Design review of a nanobody against Atopomonas 3-phosphoglycerate kinase

The nanobody covered a surface made mostly of beta strands, with a hydrophobic patch flanked by polar and charged side chains. The target was 3-phosphoglycerate kinase from Atopomonas, possibly just one domain of it. All structures and binding outcomes described here were computed, not measured.

Target sequence: MLKQIVAWGGLCCALPAWAFPIEVTPQFVGAPLQYEAQALARNMAVLHVRNDTSQAQRCSVRLSNGPEGDQWRRVQLAPGEKAAVSASFQREVVRLRIWLNCQPQ

Starting nanobody: QVQLQESGGGLVEAGGSLRLSCLGSGLFSSLNFMGWFRQAPGKEREFVASIISRSGSTNYADSVKGRFTISRDNAKNTVYLQMSSLKPEDTAVYYCAGIDFGTRAVWGQGTQVTVSS

The predicted pose of the binder on its target:
Amino acid sequence: MLKQIVAWGGLCCALPAWAFPIEVTPQFVGAPLQYEAQALARNMAVLHVRNDTSQAQRCSVRLSNGPEGDQWRRVQLAPGEKAAVSASFQREVVRLRIWLNCQPQ
Amino acid sequence: QVQLQESGGGLVEAGGSLRLSCLGSGLFSSLNFMGWFRQAPGKEREFVASIISRSGSTNYADSVKGRFTISRDNAKNTVYLQMSSLKPEDTAVYYCAGIDFGTRAVWGQGTQVTVSS
């Protein structure tokens, strides 16, 4: 809910001390997929992807916390399917960047 | 609604083994991510192990690799954490968690594991 979060005066609830920002950058060759990310621990996050398009999709996911090497995941999703992708890191994460690239297959 | 309940914790000597269970109720099969986390006194919750339902892929924190094994039994709606070669540093409350798309993570109540030296 990116736009609506900005509209809420604030507030949000207090985040856990280990909740780091996650920046997801999507690139969809065809129609967009739905996605969401959550941090579950200081060094761990989950990205969920759901294919609401009418075509099977092949997605690649790159995850980076900066100082460690990038991690890569691949998923294939039939129409209506959803999948989780997770990554953990040796160090606590200050900021996690995720690139989500999907194309019809 | 999905509810998770951990069991199997207890007191064990260093070098020993325990098996934790996380029993799910409700739409357990919809949880594409299942994981174990732990929190020691005075510390923040940390990741231990996870399993992805679709692929069966597992992931482990470096501190437990080779000693702990996560597994899932869909027929019993249960995720397990087999712990071996336990160390005093493994003393913590262990939580299981699961995620489905569109929801916040679901957490169990935790089970205490105490490893004596």

Numbering runs sequentially along each chain and follows no antibody scheme. At the start, binder Phe33, Phe37, Phe47 and Ile99 gathered over target Leu40, Met44 and Val46, while binder Phe101 lay across the strands carrying target Glu36 and His48. Each mutant was compared with its parent, the best design up to that point.

The first mutant changed Arg54 to Gly in CDR2 and Asp100 to Ala in CDR3. Arg54 had formed a salt bridge with target Glu81 and a hydrogen bond to the Gln76 backbone, and Asp100 had paired with target Lys82. With these mutations, the binder was predicted to hold the target more firmly, and it became the parent. Gly54 made no lasting contact and Ala100 only grazed the target, but binder Asn32, Phe101 and Trp107 gained packing on target His48, Lys82 and Leu40, respectively. That packing may have outweighed the lost salt bridges.

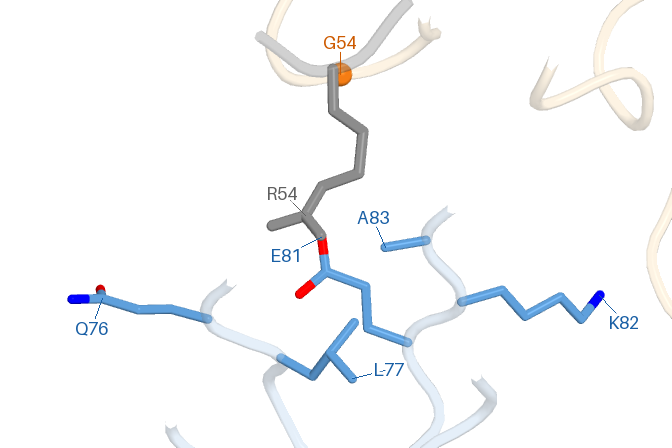
Binder Arg54 to Gly near target Gln76 and Glu81, with the old side chain gray, the new one orange and target residues blue. Dashes in these pictures mark polar contacts in a single prediction; a bond that most other predictions lack is treated as absent in the text.

The next mutant combined Ser50 to Ile in CDR2 with Phe101 to Thr and Arg104 to Trp in CDR3. Phe101 had covered target Gln34, Tyr35, Glu36, His48, Val49, Arg50 and Lys82, while the other two made only glancing contacts. This variant was predicted to bind far worse and was dropped. It had no reliable placement, plausibly because threonine could not replace a broad aromatic ring.

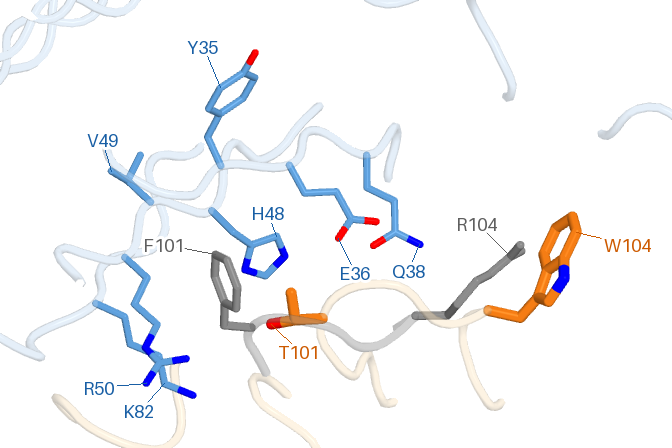
Binder Phe101 to Thr and Arg104 to Trp, with target Glu36, Gln38 and His48.

Ala100 to Asp, Phe101 to Gln and Arg104 to Leu all fell in CDR3, where the alanine had brushed target Glu36 and His48 beside the ring, and the arginine had brushed target Trp8, Gly10 and Gln38. Predicted affinity fell far below the parent's. No dependable complex emerged, and loss of the ring was again a possible cause.

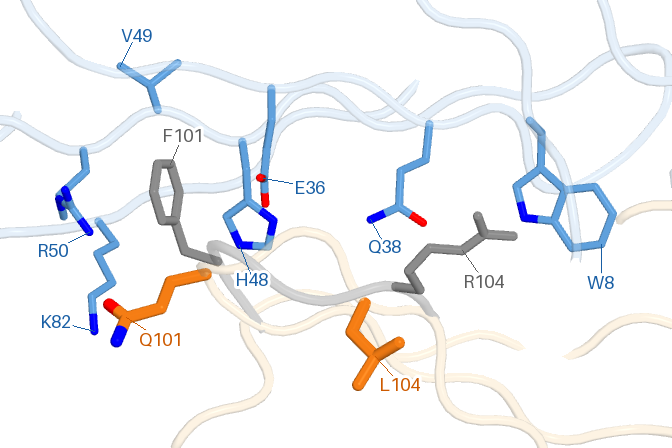
Binder Phe101 to Gln and Arg104 to Leu, laid onto the parent's pose, with target Trp8, Glu36 and His48.

Another mutant carried Asn32 to Phe in CDR1, with Gly102 to Val and Thr103 to Lys in CDR3. Asn32 had hydrogen-bonded to target His48, and the backbones of the other two to target Glu36 and Gln38. The modelled hold on the target loosened greatly. Phe32 packed against target His48, Lys82, Ala83 and Ala84, and Lys103 kept its backbone bond, but Val102 lost the bond to Glu36 and binder Phe101 stopped packing there. A branched residue in place of glycine may have distorted the loop.

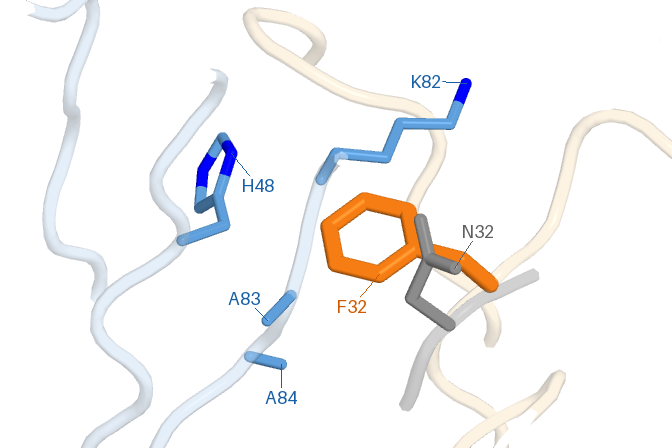
Binder Asn32 to Phe, with target His48, Lys82, Ala83 and Ala84.

Asn32 to Leu, Ile52 to Asp and Ala105 to Pro altered one position in each CDR. Asn32 had contacted target His48, Ile52 had rested on target Ala84, and the Ala105 backbone had bonded to target Gln38. The takeaway was that predicted binding improved, and this mutant became the parent. Leu32 packed on target His48, Lys82 and Ala83, while Pro105 made only light contact. Asp52 lay against target Ala84 and Val85 and hydrogen-bonded to both the backbone and side chain of Ser86. Binder Asn59 traded its bond to target Ser88 for bonds to Arg73 and Ser86. This polar network probably contributed, although no mutation was tested alone.

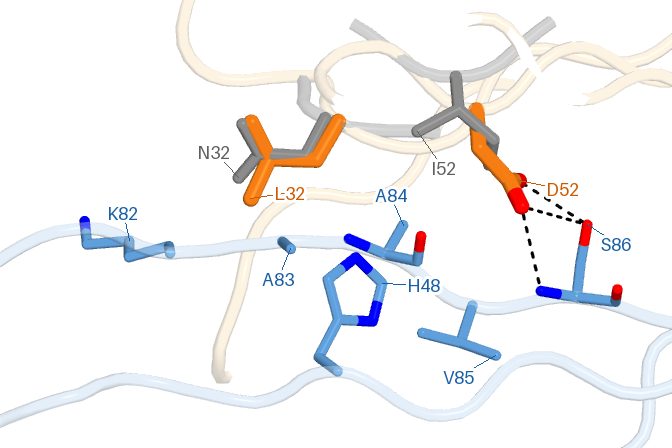
Binder Asn32 to Leu and Ile52 to Asp, with target His48, Lys82, Ala84 and Ser86.

Asp52 to Tyr and Phe101 to Val replaced the partner of target Ser86 and the ring lying over target Glu36 and His48. The pair seemed to hurt predicted binding badly. The binder found no clear pose, perhaps because tyrosine was too large for one site and valine too small for the other.

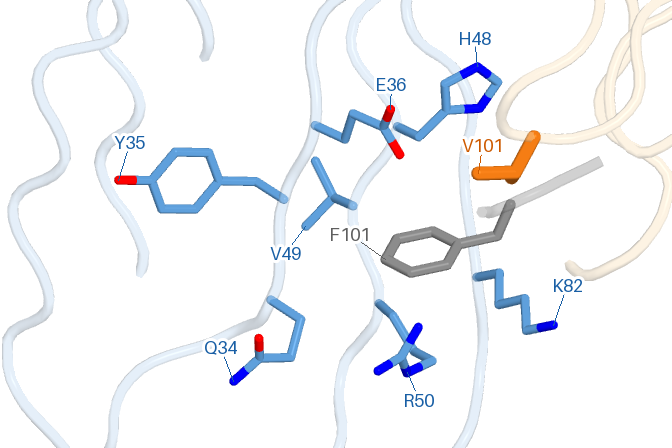
Binder Phe101 to Val, with target Tyr35, Glu36, His48 and Arg50.

Leu32 to Lys and Asp52 to Ile changed the residues facing target Lys82 and Ser86. With them, the modelled binder held the target much less firmly. Lys32 scarcely reached the surface, Ile52 touched only target Ala84, and binder Asn59 lost its bonds to target Arg73 and Ser86. Repulsion between the lysines may have compounded the loss of the polar network.

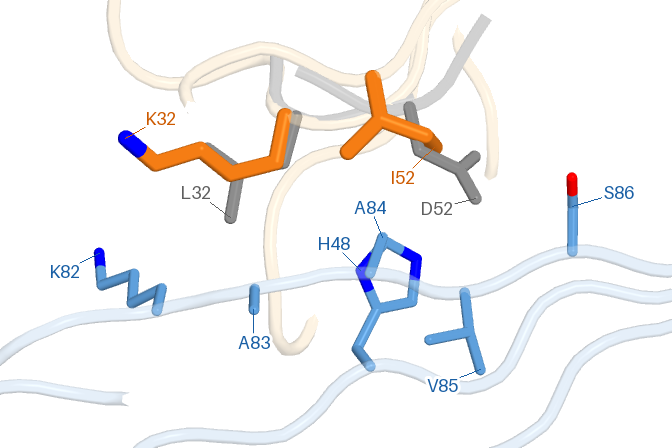
Binder Leu32 to Lys and Asp52 to Ile, with target Lys82, Ala84 and Ser86.

Ser50 to Asn, Asp52 to Glu and Gly102 to Arg came next. Ser50 had skimmed target Met44 and Ser86, Asp52 had bonded to Ser86, and Gly102 to target Glu36. This variant was expected to bind worse than the parent. Yet Glu52 kept the Ser86 bonds, Asn50 also bonded there, and Arg102 formed a salt bridge with Glu36. The contacts did not clearly explain the decline, though binder Leu32 and Ile99 lost interactions with target His48, and binder Phe101 with target Tyr35.

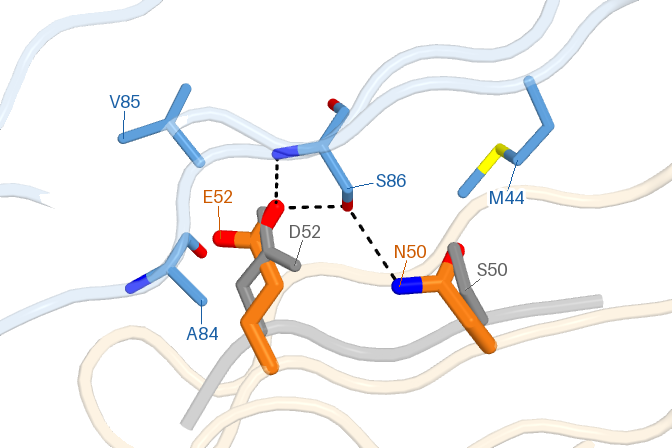
Binder Asp52 to Glu and Ser50 to Asn, with target Met44, Val85 and Ser86.

Leu32 to Lys was then joined by Phe33 to Met and Ile99 to Leu. Leu32 had lain against target Lys82, Phe33 against target Leu40, Met44, Val46 and Ser86, and Ile99 against target Leu40 and His48. Computed affinity diminished sharply versus the parent. With no trustworthy pose the cause stayed open, and either the added charge or the altered hydrophobic shapes could have been responsible.

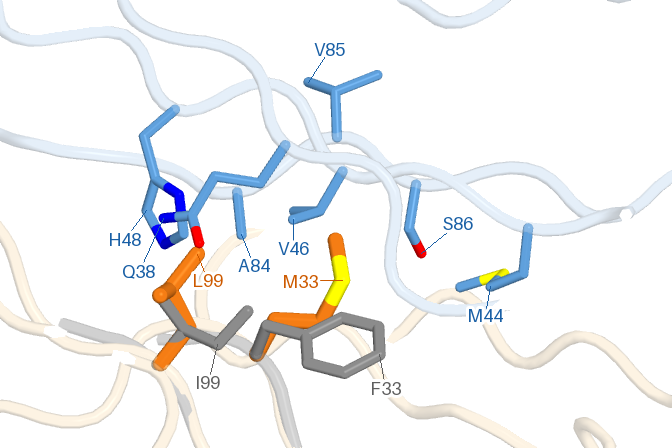
Binder Phe33 to Met and Ile99 to Leu, laid onto the parent's pose, with target Met44, Val46 and His48.

Leu32 to Asp, Phe33 to Leu and Phe101 to Leu changed side chains resting on target Ala83, the Met44 patch and the Glu36 strand, respectively. The predicted hold loosened severely. No settled arrangement was found, which suggested that leucine might not substitute for the rings, although the new aspartate could also have mattered.

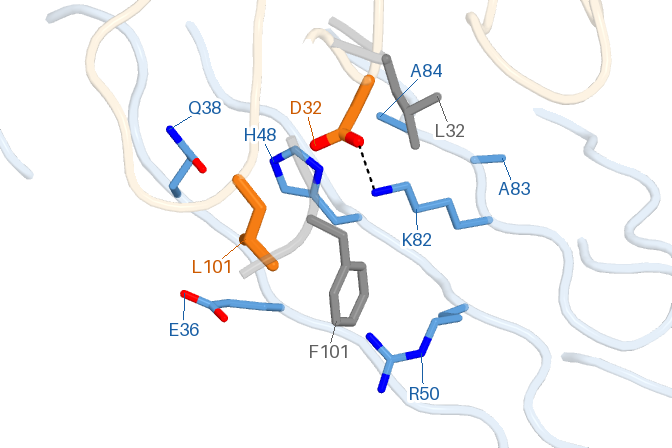
Binder Phe101 to Leu and Leu32 to Asp, with target Glu36, His48 and Lys82.

Ser50 to His and Phe101 to Gln altered a light contact with target Met44 and Ser86 and the broad one around target His48. Binding deteriorated steeply in the prediction. The placement was uncertain, as it had been whenever Phe101 was replaced, and histidine may also have crowded the serine's site.

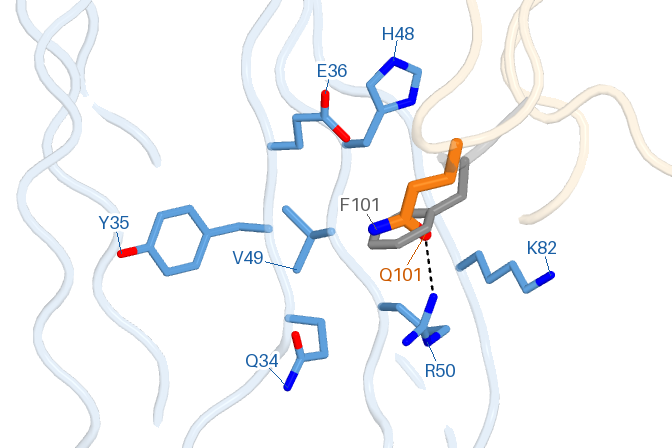
Binder Phe101 to Gln, with target Tyr35, Glu36, His48 and Arg50.

Leu32 to Glu and Asp52 to Ile revisited the residues packed along the target strand from Lys82 to Ser86. The change appeared to do great harm to predicted binding. Glu32 formed a salt bridge with target Lys82, but the hydrogen bonds from binder positions 52 and 59 disappeared. Since either charge at position 32 fared badly alongside Ile52, the lost network or the lost leucine was a likelier explanation than repulsion alone.

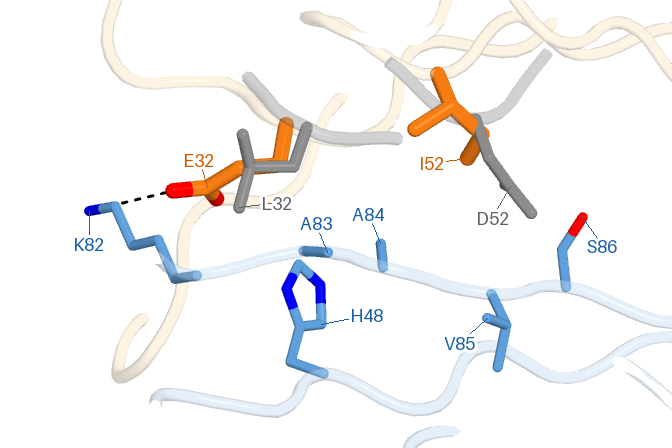
Binder Leu32 to Glu and Asp52 to Ile, with target His48, Lys82 and Ser86.

Met34 to Thr in CDR1 came with Ile99 to Thr and Thr103 to Ser in CDR3. Met34 had no stable target contact, Ile99 had packed on target Leu40 and His48 with a backbone bond to the latter, and Thr103 had bonded to target Gln38. With these mutations, the binder was computed to hold the target more firmly, and it became the parent. Thr99 kept the packing and hydrogen-bonded to His48, and binder Pro105 settled onto Leu40, although Ser103 lost the Gln38 bond and binder Leu32 left His48. Threonine's methyl and hydroxyl may suit a site between leucine and histidine, but its contribution was not isolated.

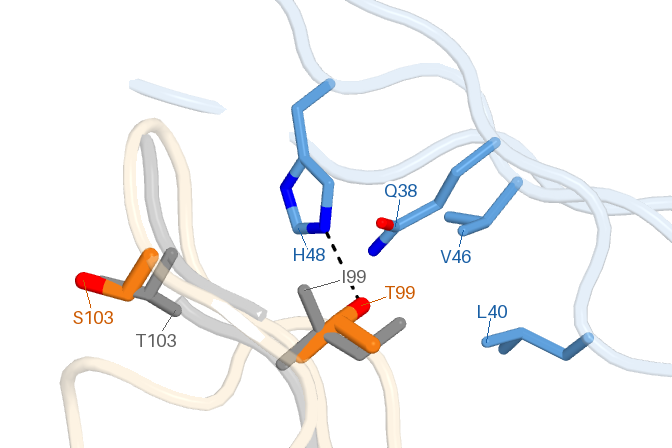
Binder Ile99 to Thr and Thr103 to Ser, with target Gln38, Leu40 and His48.

Phe33 to Asn, Asp52 to Gln and Gly102 to Leu altered the contacts with the target's hydrophobic patch, Ser86 and Glu36. This variant bound far worse, according to the prediction. The binder took a different pose, with Asn33 and Gln52 bonding to the target backbone at Ala84 and Gln76, and Leu102 lying on target Glu36 and His48. Removing both a hydrophobic and a polar anchor may have let it shift.

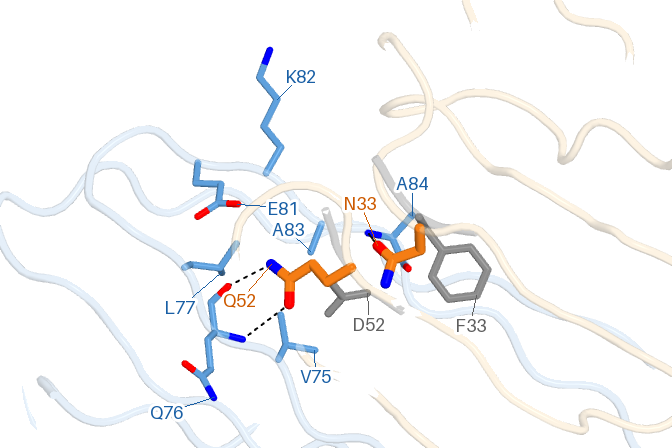
Binder Asp52 to Gln and Phe33 to Asn, with the parent laid onto the new pose, near target Gln76 and Ala84.

Asn59 to Lys and Thr99 to Tyr replaced the CDR2 partner of target Arg73 and Ser86 and the CDR3 partner of target His48. Predicted affinity dropped far below the parent's. There was no convincing complex to inspect, but lysine could have been repelled by Arg73, and tyrosine may not have fitted the threonine's space.

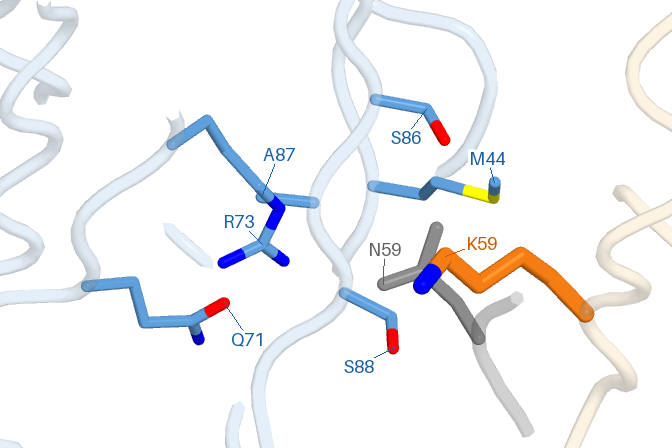
Binder Asn59 to Lys, with target Arg73, Ser86 and Ala87.

Leu32 to Ser, Asp52 to Ile and Gly54 to Arg followed. Leu32 had packed on target Lys82 and Ala83, Asp52 had bonded to target Ser86, and Gly54 had no persistent partner. The modelled hold loosened. Arg54 regained target Glu81 and Gln76, but Ser32 made little contact and the bonds to Ser86 were gone. The restored salt bridge apparently could not cover those losses.

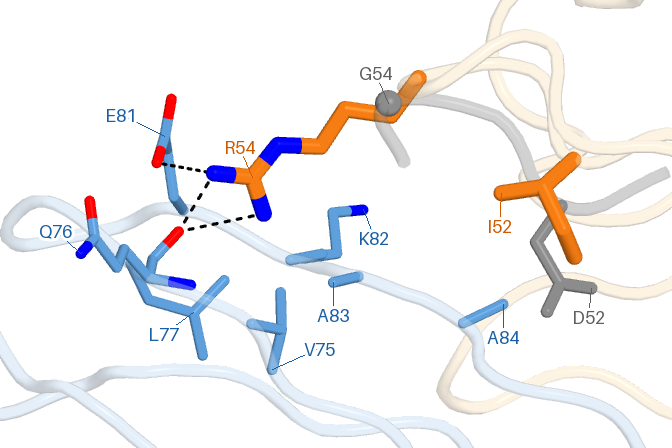
Binder Asp52 to Ile and Gly54 to Arg, with target Gln76, Glu81 and Ala84.

Leu32 to Asn, Asp52 to Ile and Thr99 to Glu changed residues that had met target Lys82, Ser86 and His48, respectively. The upshot was a large deterioration in predicted binding. No pose was well defined, and placing a charge beside target Leu40 may have added to the cost of removing Asp52.

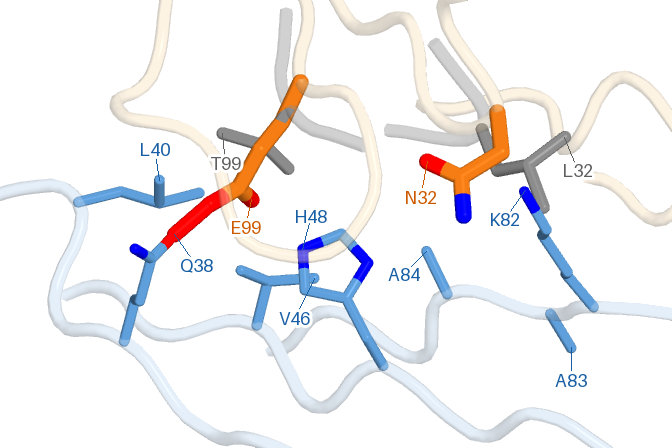
Binder Thr99 to Glu and Leu32 to Asn, with target Leu40, His48 and Lys82.

The best design overall was the mutant that introduced Met34 to Thr, Ile99 to Thr and Thr103 to Ser. It also carried Arg54 to Gly, Asp100 to Ala, Asn32 to Leu, Ile52 to Asp and Ala105 to Pro. It was predicted to bind far better than the starting nanobody, with a confidently modelled interface.

Final nanobody: QVQLQESGGGLVEAGGSLRLSCLGSGLFSSLLFTGWFRQAPGKEREFVASIDSGSGSTNYADSVKGRFTISRDNAKNTVYLQMSSLKPEDTAVYYCAGTAFGSRPVWGQGTQVTVSS

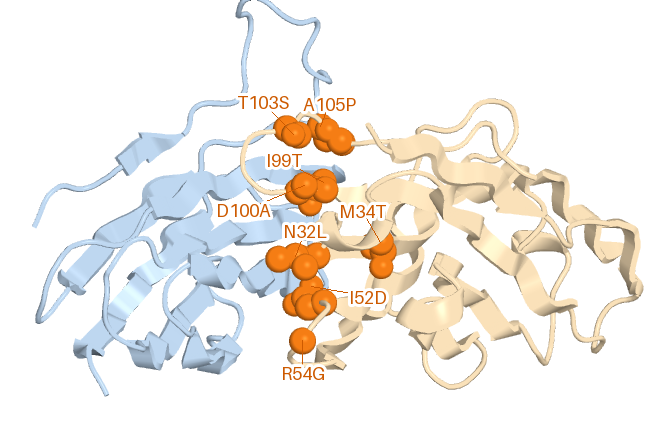
The whole final complex, with the target pale blue, the binder pale orange and side chains that differ from the start as orange spheres.

The predictions favored aromatic cover of the target's strands, with binder Phe101 across the Glu36 and His48 region and binder Phe33 on the Leu40, Met44 and Val46 patch. Every mutant replacing either ring fared far worse, though always alongside other mutations. Framework Phe37 and Phe47 extended that cover and binder Glu44 paired with target Arg42, but these positions were never varied.

Around the rings, the predictions favored short polar side chains: binder Asp52 and Asn59 bonding to target Ser86, and binder Thr99 to target His48. The best combination also had a nonpolar leucine at binder position 32, a small serine at 50 and glycine at 102. They argued against charge at 32, against larger residues at 50 or 102, against tyrosine or glutamate at 99, and against gaining salt bridges at the expense of close packing or the hydrogen bonds around target Ser86.